Nanobody substitutions against a Sphingomonadales antibiotic biosynthesis monooxygenase

The target was an antibiotic biosynthesis monooxygenase from Sphingomonadales.

Target sequence: MIIITGSASIAEESMAEALRIGCEHSARSRSEPGCISHNCYIDAEDRNVIRFYEQWQDMAAVQGHFAVPESQQFVGQINALADSPPKIELFRAEALDAPF

Starting nanobody, numbered sequentially along the chain: EVQLVESGGGVVQPGRSLRLSCAASGFDFDFRDMHWVRQAPGKGLEWIGNILGGLSPYYNPSLKSLVTISRDDSTNTLYLQMNSLRAEDTAIYYCAREKLGTPHHELDYWGKGTLVTVSS

Structure prediction before any mutation:
């Protein structure tokens, strides 16, 4: 399993638009092959930070996701609204059972 | 142990091209966002650009026409291609690793750097 986290600092006047396109991106992405989850959030401690949390089956699914034209358009839209370059992080992960 | 080792620096004539390499070890390079940064003599750090595996690189707009960043995940190597070099491109060139777990860019590990001198 691959976990992707994303974050971007968005000016207050652009935050409504960033959230709209972010939620649309997440909704479209959930129907892609190998998507386990994809969601858009606001940082609870910084209302000018939009966040994404994604779970993908494998790296092939992630590469497919990055190649989707609508996903590339979304990345361009967020980059245009962001105050600084967006941050993306990838992790190899396995789901664990709760230890209690 | 994390290691970043830059190479390919040296003395070059103005107008020439140069390709720098950064050999990475001690971490999962494939998924790590990697940066190039330079420091001219007596100047502050200047960010050149970054590249995450599987994505296109991002560049400092002032350098975008002069540089190309690439990576080879099979050899854990980061590259910087520089073209049409000028005397003002004389600097120590560093590769650096993006820190995980923060919402902002932060570089947690740096190579020792490689010196590029552009001189007639």
């Amino acid at each position: 399993m691959i976990i992707i986290t994303g974050s971007a600092s968005i000016a207050e006047e652009s935050m409504a638009e960033a959230l709209r396109i972010g939620c649309e991106h997440s909704a479209r992405s959930r129907s892609e092959p190998g998507c386990i989850s994809h969601n858009c959030y606001i940082d609870a401690e910084d209302r000018n930070v939009i966040r994404f949390y994604e779970q993908w089956q494998d790296m092939a699914a992630v590469q497919g996701h990055f190649a989707v034209p609508e996903s590339q358009q979304f990345v361009g839209q967020i980059n245009a609204l962001a105050d600084s370059p967006p941050k993306i992080e990838l992790f190899r992960a396995e789901a664990l059972d709760a230890p209690f | 142990e994390v290691q970043l080792v830059e190479s390919g620096g040296g003395v070059v004539q103005p107008g020439r091209s140069l390709r720098l390499s950064c050999a990475a070890s001690g971490f999962d390079f494939d998924f790590r966002d990697m940066h190039w940064v330079r420091q001219a003599p007596g100047k502050g750090l200047e960010w050149i650009g970054n590249i995450l595996g599987g994505l296109s690189p991002y560049y400092n707009p002032s350098l975008k026409s002069l540089v190309t960043i690439s990576r080879d995940d099979s050899t854990n190597t980061l590259y910087l291609q520089m073209n049409s070099l000028r005397a003002e491109d004389t600097a120590i060139y560093y590769c650096a690793r993006e820190k995980l777990g923060t919402p902002h860019h932060e570089l947690d590990y740096w190579g020792k750097g490689t010196l590029v001198t552009v001189s007639s």

All structures were predicted, and each outcome came from comparing modelled interfaces, not from measurement.

The first variant combined F31Y in the binder's CDR1 with Y58D in CDR2, and computed binding went down sharply. F31 had rested against the target's M59, L90 and R92, while Y58 had only grazed target N79. The variant had no reliable placement on the target. A hydroxyl on a largely nonpolar patch may have been costly, as may a charge in place of a ring, but the two could not be separated.

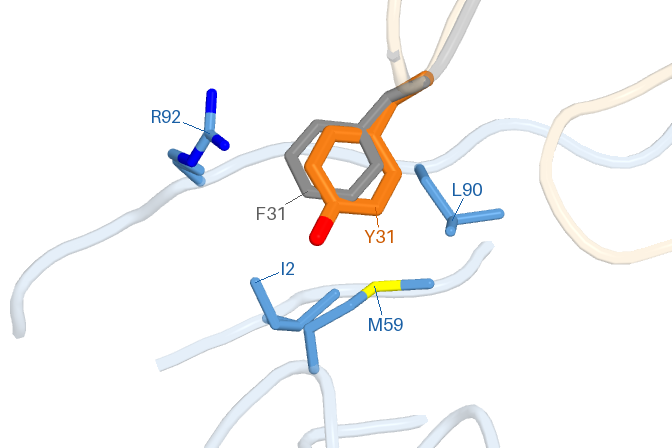
F31Y laid onto the starting pose near target I2, M59, L90 and R92, with the old side chain gray, the new one orange and target residues blue. Only one of the repeated predictions is pictured each time, with dashes for its possible hydrogen bonds; the text goes by what most predictions agree on, which may be fewer bonds.

Pairing D28W in CDR1 with T102Q in CDR3 greatly decreased predicted affinity. D28 had formed a salt bridge with target R92, and T102 had hydrogen bonded to target K87 through both backbone and side chain. Tryptophan cannot supply that charge, and glutamine holds its polar group farther out than threonine, but the modelled complex was too uncertain to show which mattered.

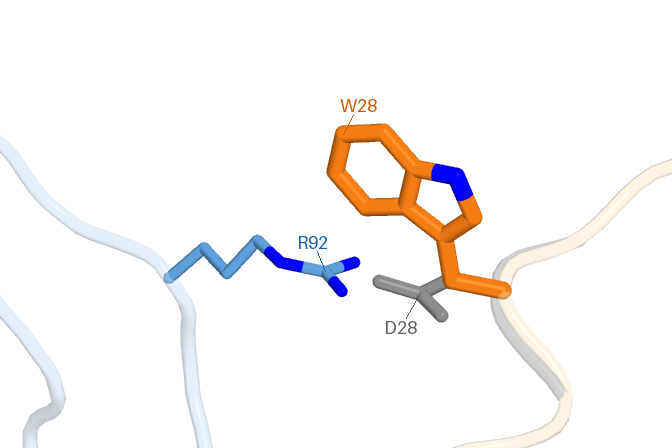
D28W overlaid on the starting pose beside target R92.

The CDR3 substitutions E98W and H104D were strongly disfavored by the calculation. Both original residues had engaged target K87, E98 by packing and a salt bridge, H104 by a backbone hydrogen bond. No dependable pose emerged. Plausibly, an aspartate elsewhere in the loop could not replace the carboxylate that had met the lysine.

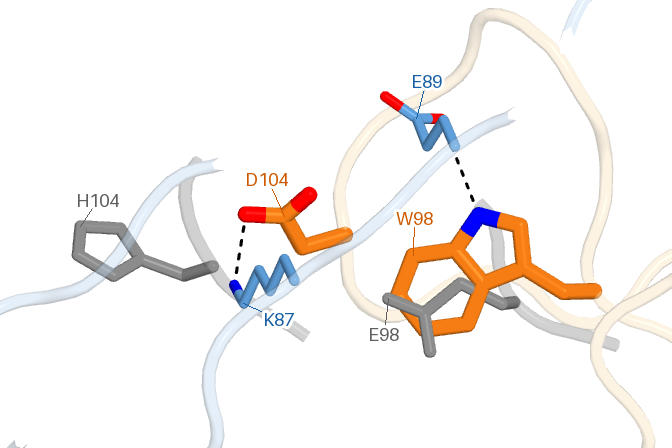
E98W and H104D with target K87 and E89.

With D28P in CDR1 and K99A in CDR3, computed binding stayed about the same, and the starting sequence remained the working design. Proline gave up the salt bridge to target R92 and found no lasting contact, while alanine kept the backbone hydrogen bond from position 99 to target K87. This suggested that neither original side chain was essential, as would be expected for a lysine that bonded through its main chain.

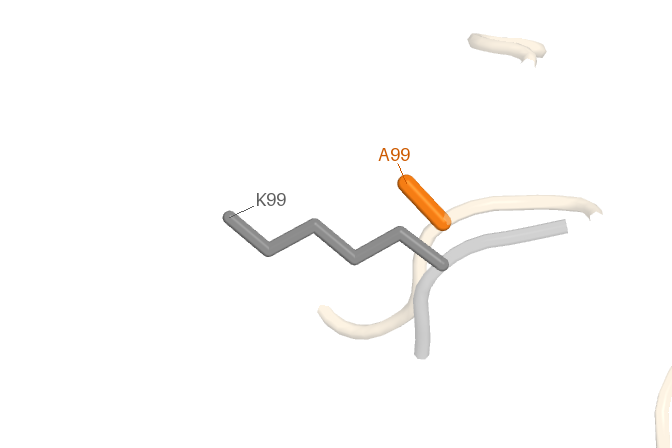
K99A, with no target residue near enough to be drawn.

A variant carrying E98Q and T102Y in CDR3 was far less likely to bind, by the model. Glutamine removed the charge behind the salt bridge to target K87, and tyrosine put a large ring where threonine had hydrogen bonded to the same lysine. The binder could not be placed with confidence, so disruption around target K87 was only a likely explanation.

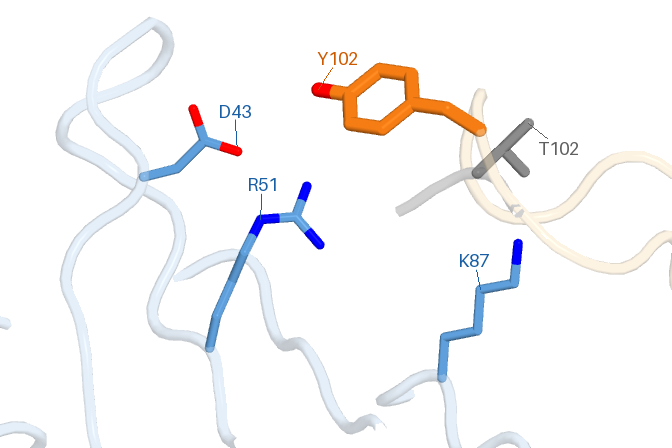
T102Y with target D43, R51 and K87.

The single substitution L52F in CDR2 increased predicted affinity and entered the working design. Leucine had lain against target I88 and L90. Phenylalanine kept both and also reached F66 on a target helix, apparently covering more of a hydrophobic patch between strand and helix. Nearby, binder L55 gained packing against target V75, binder S56 a backbone hydrogen bond to target N79, and binder Y58 a hydrogen bond to the backbone of target A82. The gain came despite the loss of binder D28's salt bridge and of packing by binder E98 and L100 against target K87 and F91, respectively.

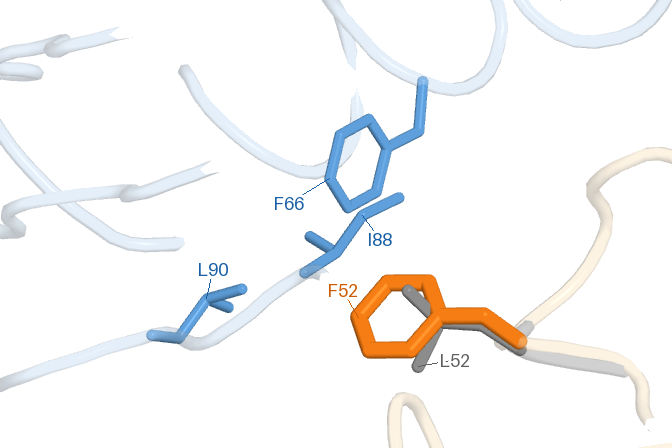
L52F with target F66, I88 and L90, the earlier binder laid onto the new pose.

When K99E and H105F were made in CDR3, computed binding fell steeply. H105 had hydrogen bonded to the backbone of target P85 and P86 and packed against P85 and K87. Phenylalanine, which has no ring nitrogens to form such bonds, kept only the P85 packing, and binder T102 and H104 lost their backbone bonds to target K87. E99 made a backbone bond to that lysine, which K99 had by then only brushed, but this evidently did not compensate.

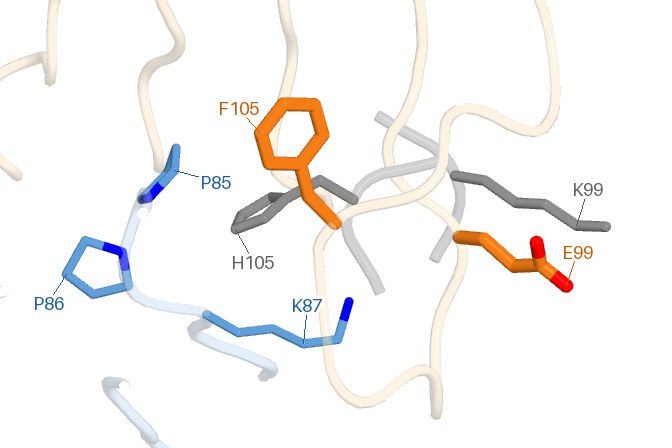
H105F and K99E with target P85, P86 and K87.

On its own, S56K in CDR2 was predicted to diminish binding. The serine's backbone hydrogen bond to target N79 gave way to a glancing contact. Binder Y58 and H105 also lost their bonds to the backbone of target A82 and P86, respectively, although binder T102 gained one to target K87. The long, charged side chain may have kept CDR2 from settling against the helix.

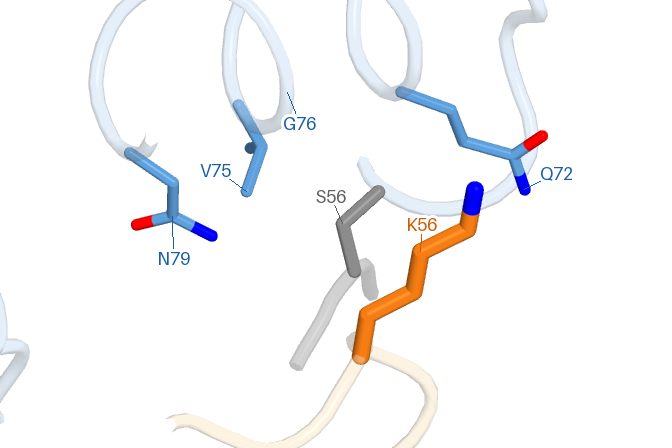
S56K beside target Q72, V75, G76 and N79.

The calculation disfavored the combination of F31T in CDR1 and H105F in CDR3. In the working design F31 lay against target M59 and F66, whereas the smaller threonine only skimmed M59 and L90. F105 again retained just its packing with target P85, and binder T102 and H104 again lost their backbone bonds to target K87. That repetition suggested that the histidine helped hold the neighboring loop in place.

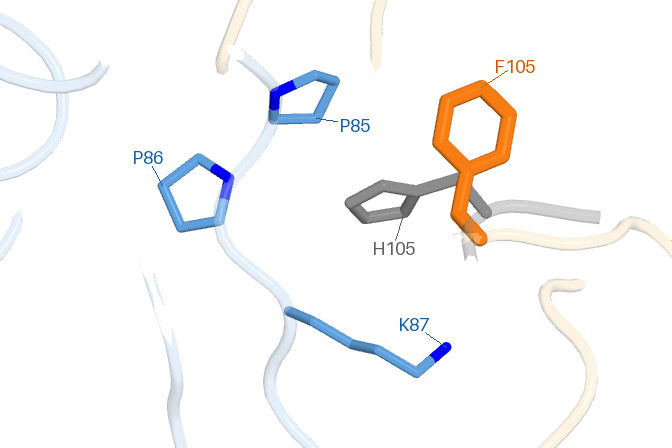
H105F with target P85, P86 and K87.

G101R together with H105F, both in CDR3, made the binder much less likely to bind, by the model. G101 had formed a backbone hydrogen bond with target E89, and H105 had held the target's P85 to K87 stretch. Arginine might in principle pair with that glutamate, but no credible complex was predicted. Crowding at the former glycine may have added to the loss of the histidine's bonds.

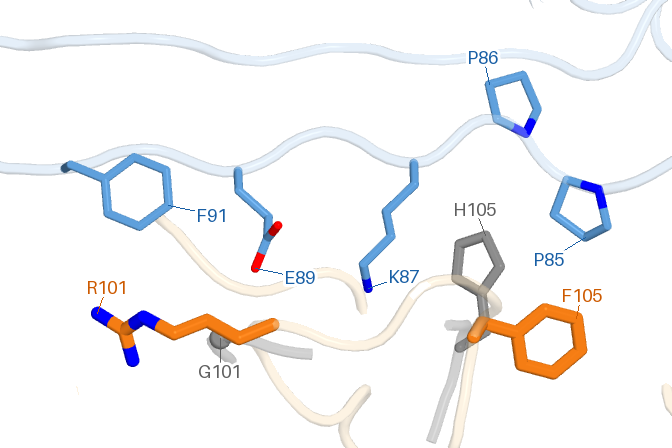
H105F and G101R with target P85, P86, K87, E89 and F91.

The adjacent CDR2 substitutions G53L and G54I were predicted to boost binding, and both joined L52F in the working design. G53 had made no consistent contact, whereas leucine packed against target F66. G54 had lightly touched target Q72, and isoleucine made similarly faint contact with F66, A67 and Q72. Extra nonpolar cover for target F66 was a reasonable explanation, though neither substitution was tested alone.

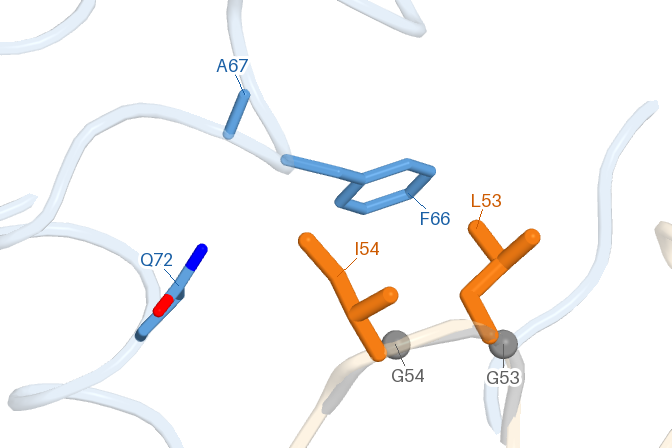
G53L and G54I with target F66, A67 and Q72.

Next came F52W and Y58F in CDR2, and computed binding went up, so both were carried forward. Tryptophan kept the packing against target F66 and I88 but not L90. Y58 had by now packed against target N79, S84, P85 and P86 and hydrogen bonded to the backbone of A82 and S84. Phenylalanine gave up those bonds and lay against target A82, S84, P85 and P86. Aromatic rings sit well against prolines, which may be why the hydroxyl was dispensable, but the contacts alone did not explain the gain.

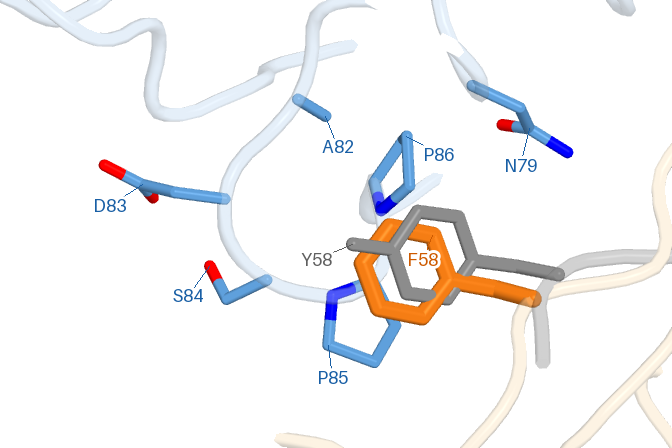
Y58F with target N79, A82, D83, S84, P85 and P86.

Predicted affinity decreased markedly with L53F and F58L in CDR2. L53 had rested on target F66, and F58 on the target loop from A82 to P86. The model found no convincing arrangement for the variant. A ring at position 53 may have been too bulky, or leucine at 58 may have covered the loop less well than a flat aromatic face.

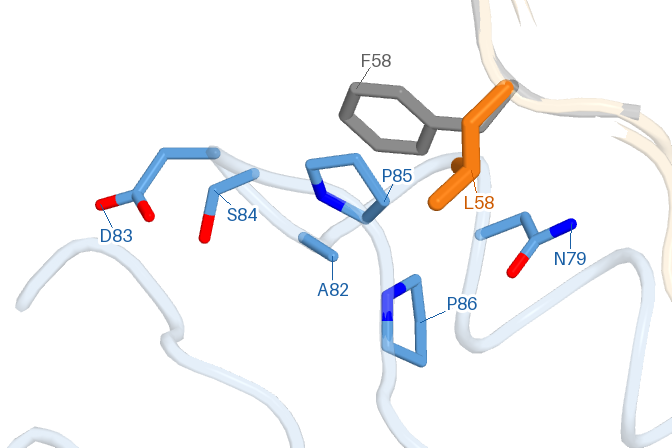
F58L overlaid on the working design's pose, with target N79 and A82 through P86.

Introducing G101A and H105R into CDR3 lowered computed binding. Alanine made a backbone hydrogen bond to target E89, which glycine had hardly touched in this working design. Arginine preserved the bonds to the backbone of target P85 and P86 and the packing with K87, but lost the packing with P85, which binder N50 now contacted. Also lost were binder E98's salt bridge to target K87, binder T102's backbone bond to target E89 and binder L55's contact with target Q72. A positive charge beside the target lysine may have unsettled its pairing.

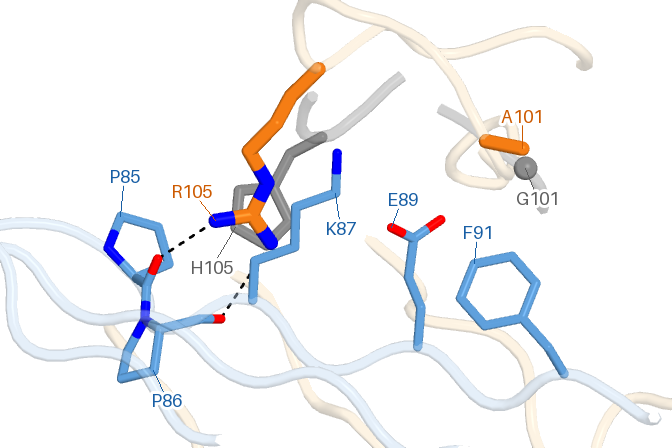
H105R and G101A with target P85, P86, K87, E89 and F91.

The variant with S56G in CDR2 and E98D in CDR3 was heavily disfavored by the calculation. Aspartate kept the salt bridge to target K87, but the binder shifted. Its positions 56 and 57 both lost their backbone bonds to target N79, and its F31 and L55 came away from target Q63 and Q72, respectively. New contacts formed from binder W52, I54 and K99 to target I88, F66 and K87, in that order. The shorter acid may have pulled the binder over, or glycine may have loosened CDR2.

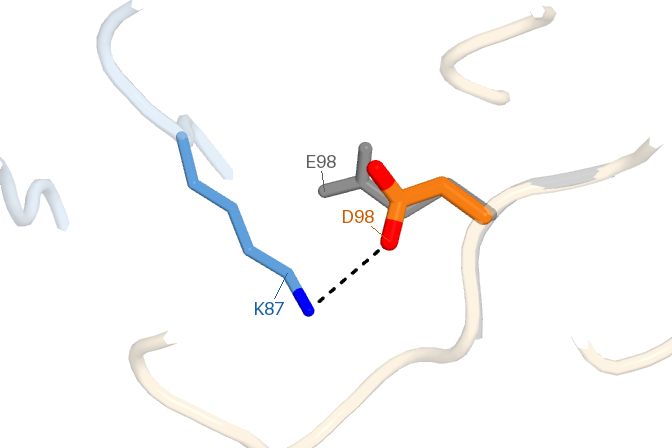
E98D with target K87, the earlier binder laid onto the new pose.

F58T in CDR2 and G101Y in CDR3 were together predicted to diminish binding severely. Threonine removed the ring that had covered target A82, S84, P85 and P86, while tyrosine added bulk where glycine had just reached target E89. With no trustworthy pose to inspect, lost packing and crowding both remained possible causes.

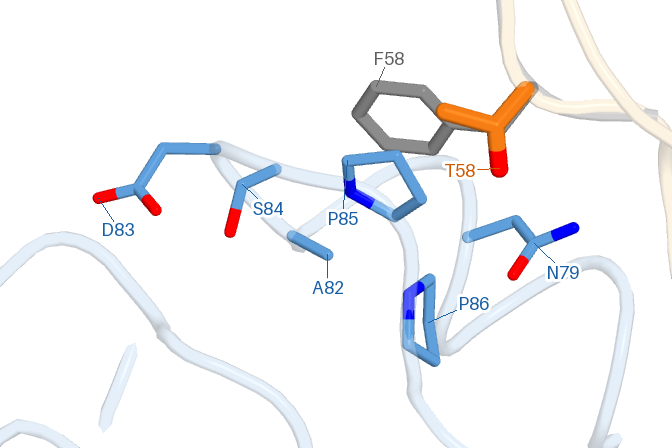
F58T laid onto the working design's pose beside target N79 and A82 through P86.

By the model, a variant with F58V in CDR2 and H104Y in CDR3 was far less likely to bind. Its position on the target was unresolved. Valine was probably too short to span the target loop as F58 had, although replacing H104 could also have disturbed its backbone bond to target K87.

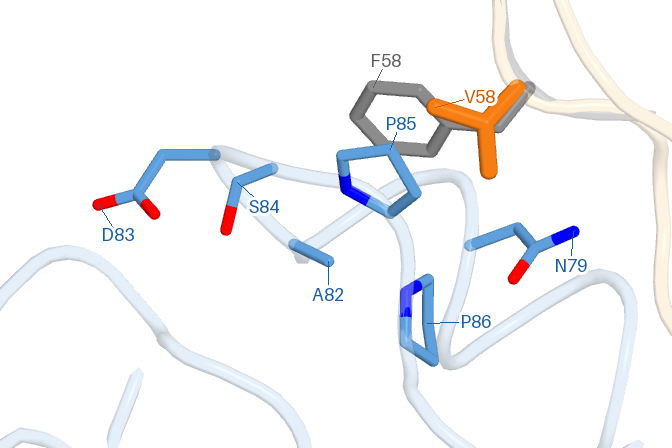
F58V superimposed on the working design's pose, with target N79 and A82 through P86.

Combining P57E in CDR2 with H105P in CDR3 brought a large decrease in predicted affinity. Glutamate kept position 57's backbone bond to target N79, but proline at 105 retained none of the histidine's contacts with target P85, P86 and K87. Binder T102 and H104 lost their backbone bonds to target E89 and K87, respectively. New bonds from binder K99 and T102 to target K87, and packing of binder L100 against target E89, did not make up the difference. The pattern suggested that proline had rearranged CDR3.

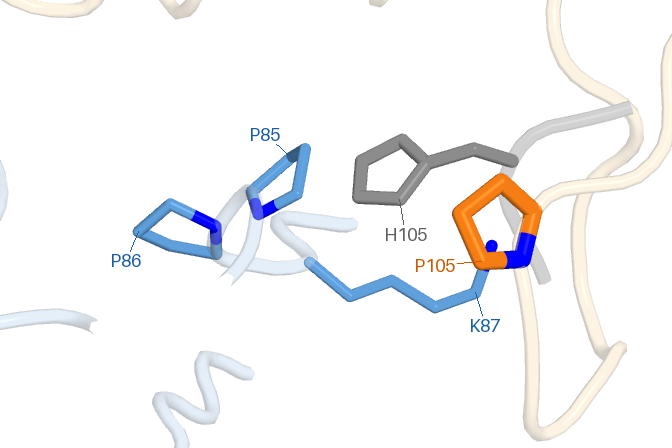
H105P with target P85, P86 and K87.

The best design overall carried L52W, G53L, G54I and Y58F relative to the start. Its computed binding was far higher than the starting nanobody's, and its interface was predicted with confidence.

Final sequence: EVQLVESGGGVVQPGRSLRLSCAASGFDFDFRDMHWVRQAPGKGLEWIGNIWLILSPFYNPSLKSLVTISRDDSTNTLYLQMNSLRAEDTAIYYCAREKLGTPHHELDYWGKGTLVTVSS

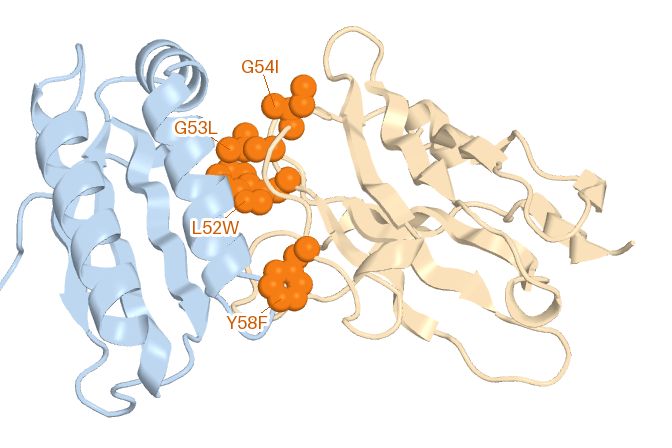
The whole final complex, with the target pale blue, the binder pale orange and the side chains that differ from the start shown as orange spheres.

The predictions favored a binder that covered the hydrophobic patch around target F66 with large nonpolar side chains: phenylalanine at 31, an aromatic residue at 52 and leucine at 53, accompanied by isoleucine at 54. Along the neighboring helix, binder L55 packed against target Q72, and binder S56 and P57 made backbone bonds to target N79. The target loop from A82 to P86 was best met by an aromatic ring at binder position 58, with the framework's W47 also resting on target P85. In CDR3 the predictions favored keeping the original polar residues: E98 for the salt bridge to target K87, T102 and H104 for backbone bonds along the target strand, and H105 for both packing and hydrogen bonding around the target prolines. The binder's D28 and K99 side chains appeared dispensable in the starting design.

The calculation disfavored lysine at binder position 56. It also disfavored variants with glycine at 56, a nonaromatic residue at 58, a hydroxyl-bearing residue at 31, a side chain at 101, or any of the replacements tried at 98, 102, 104 and 105, though each of these came paired with another substitution and its own share was uncertain. On the whole, the predictions favored adding nonpolar surface in CDR2 while leaving the hydrogen-bonding network of CDR3 intact.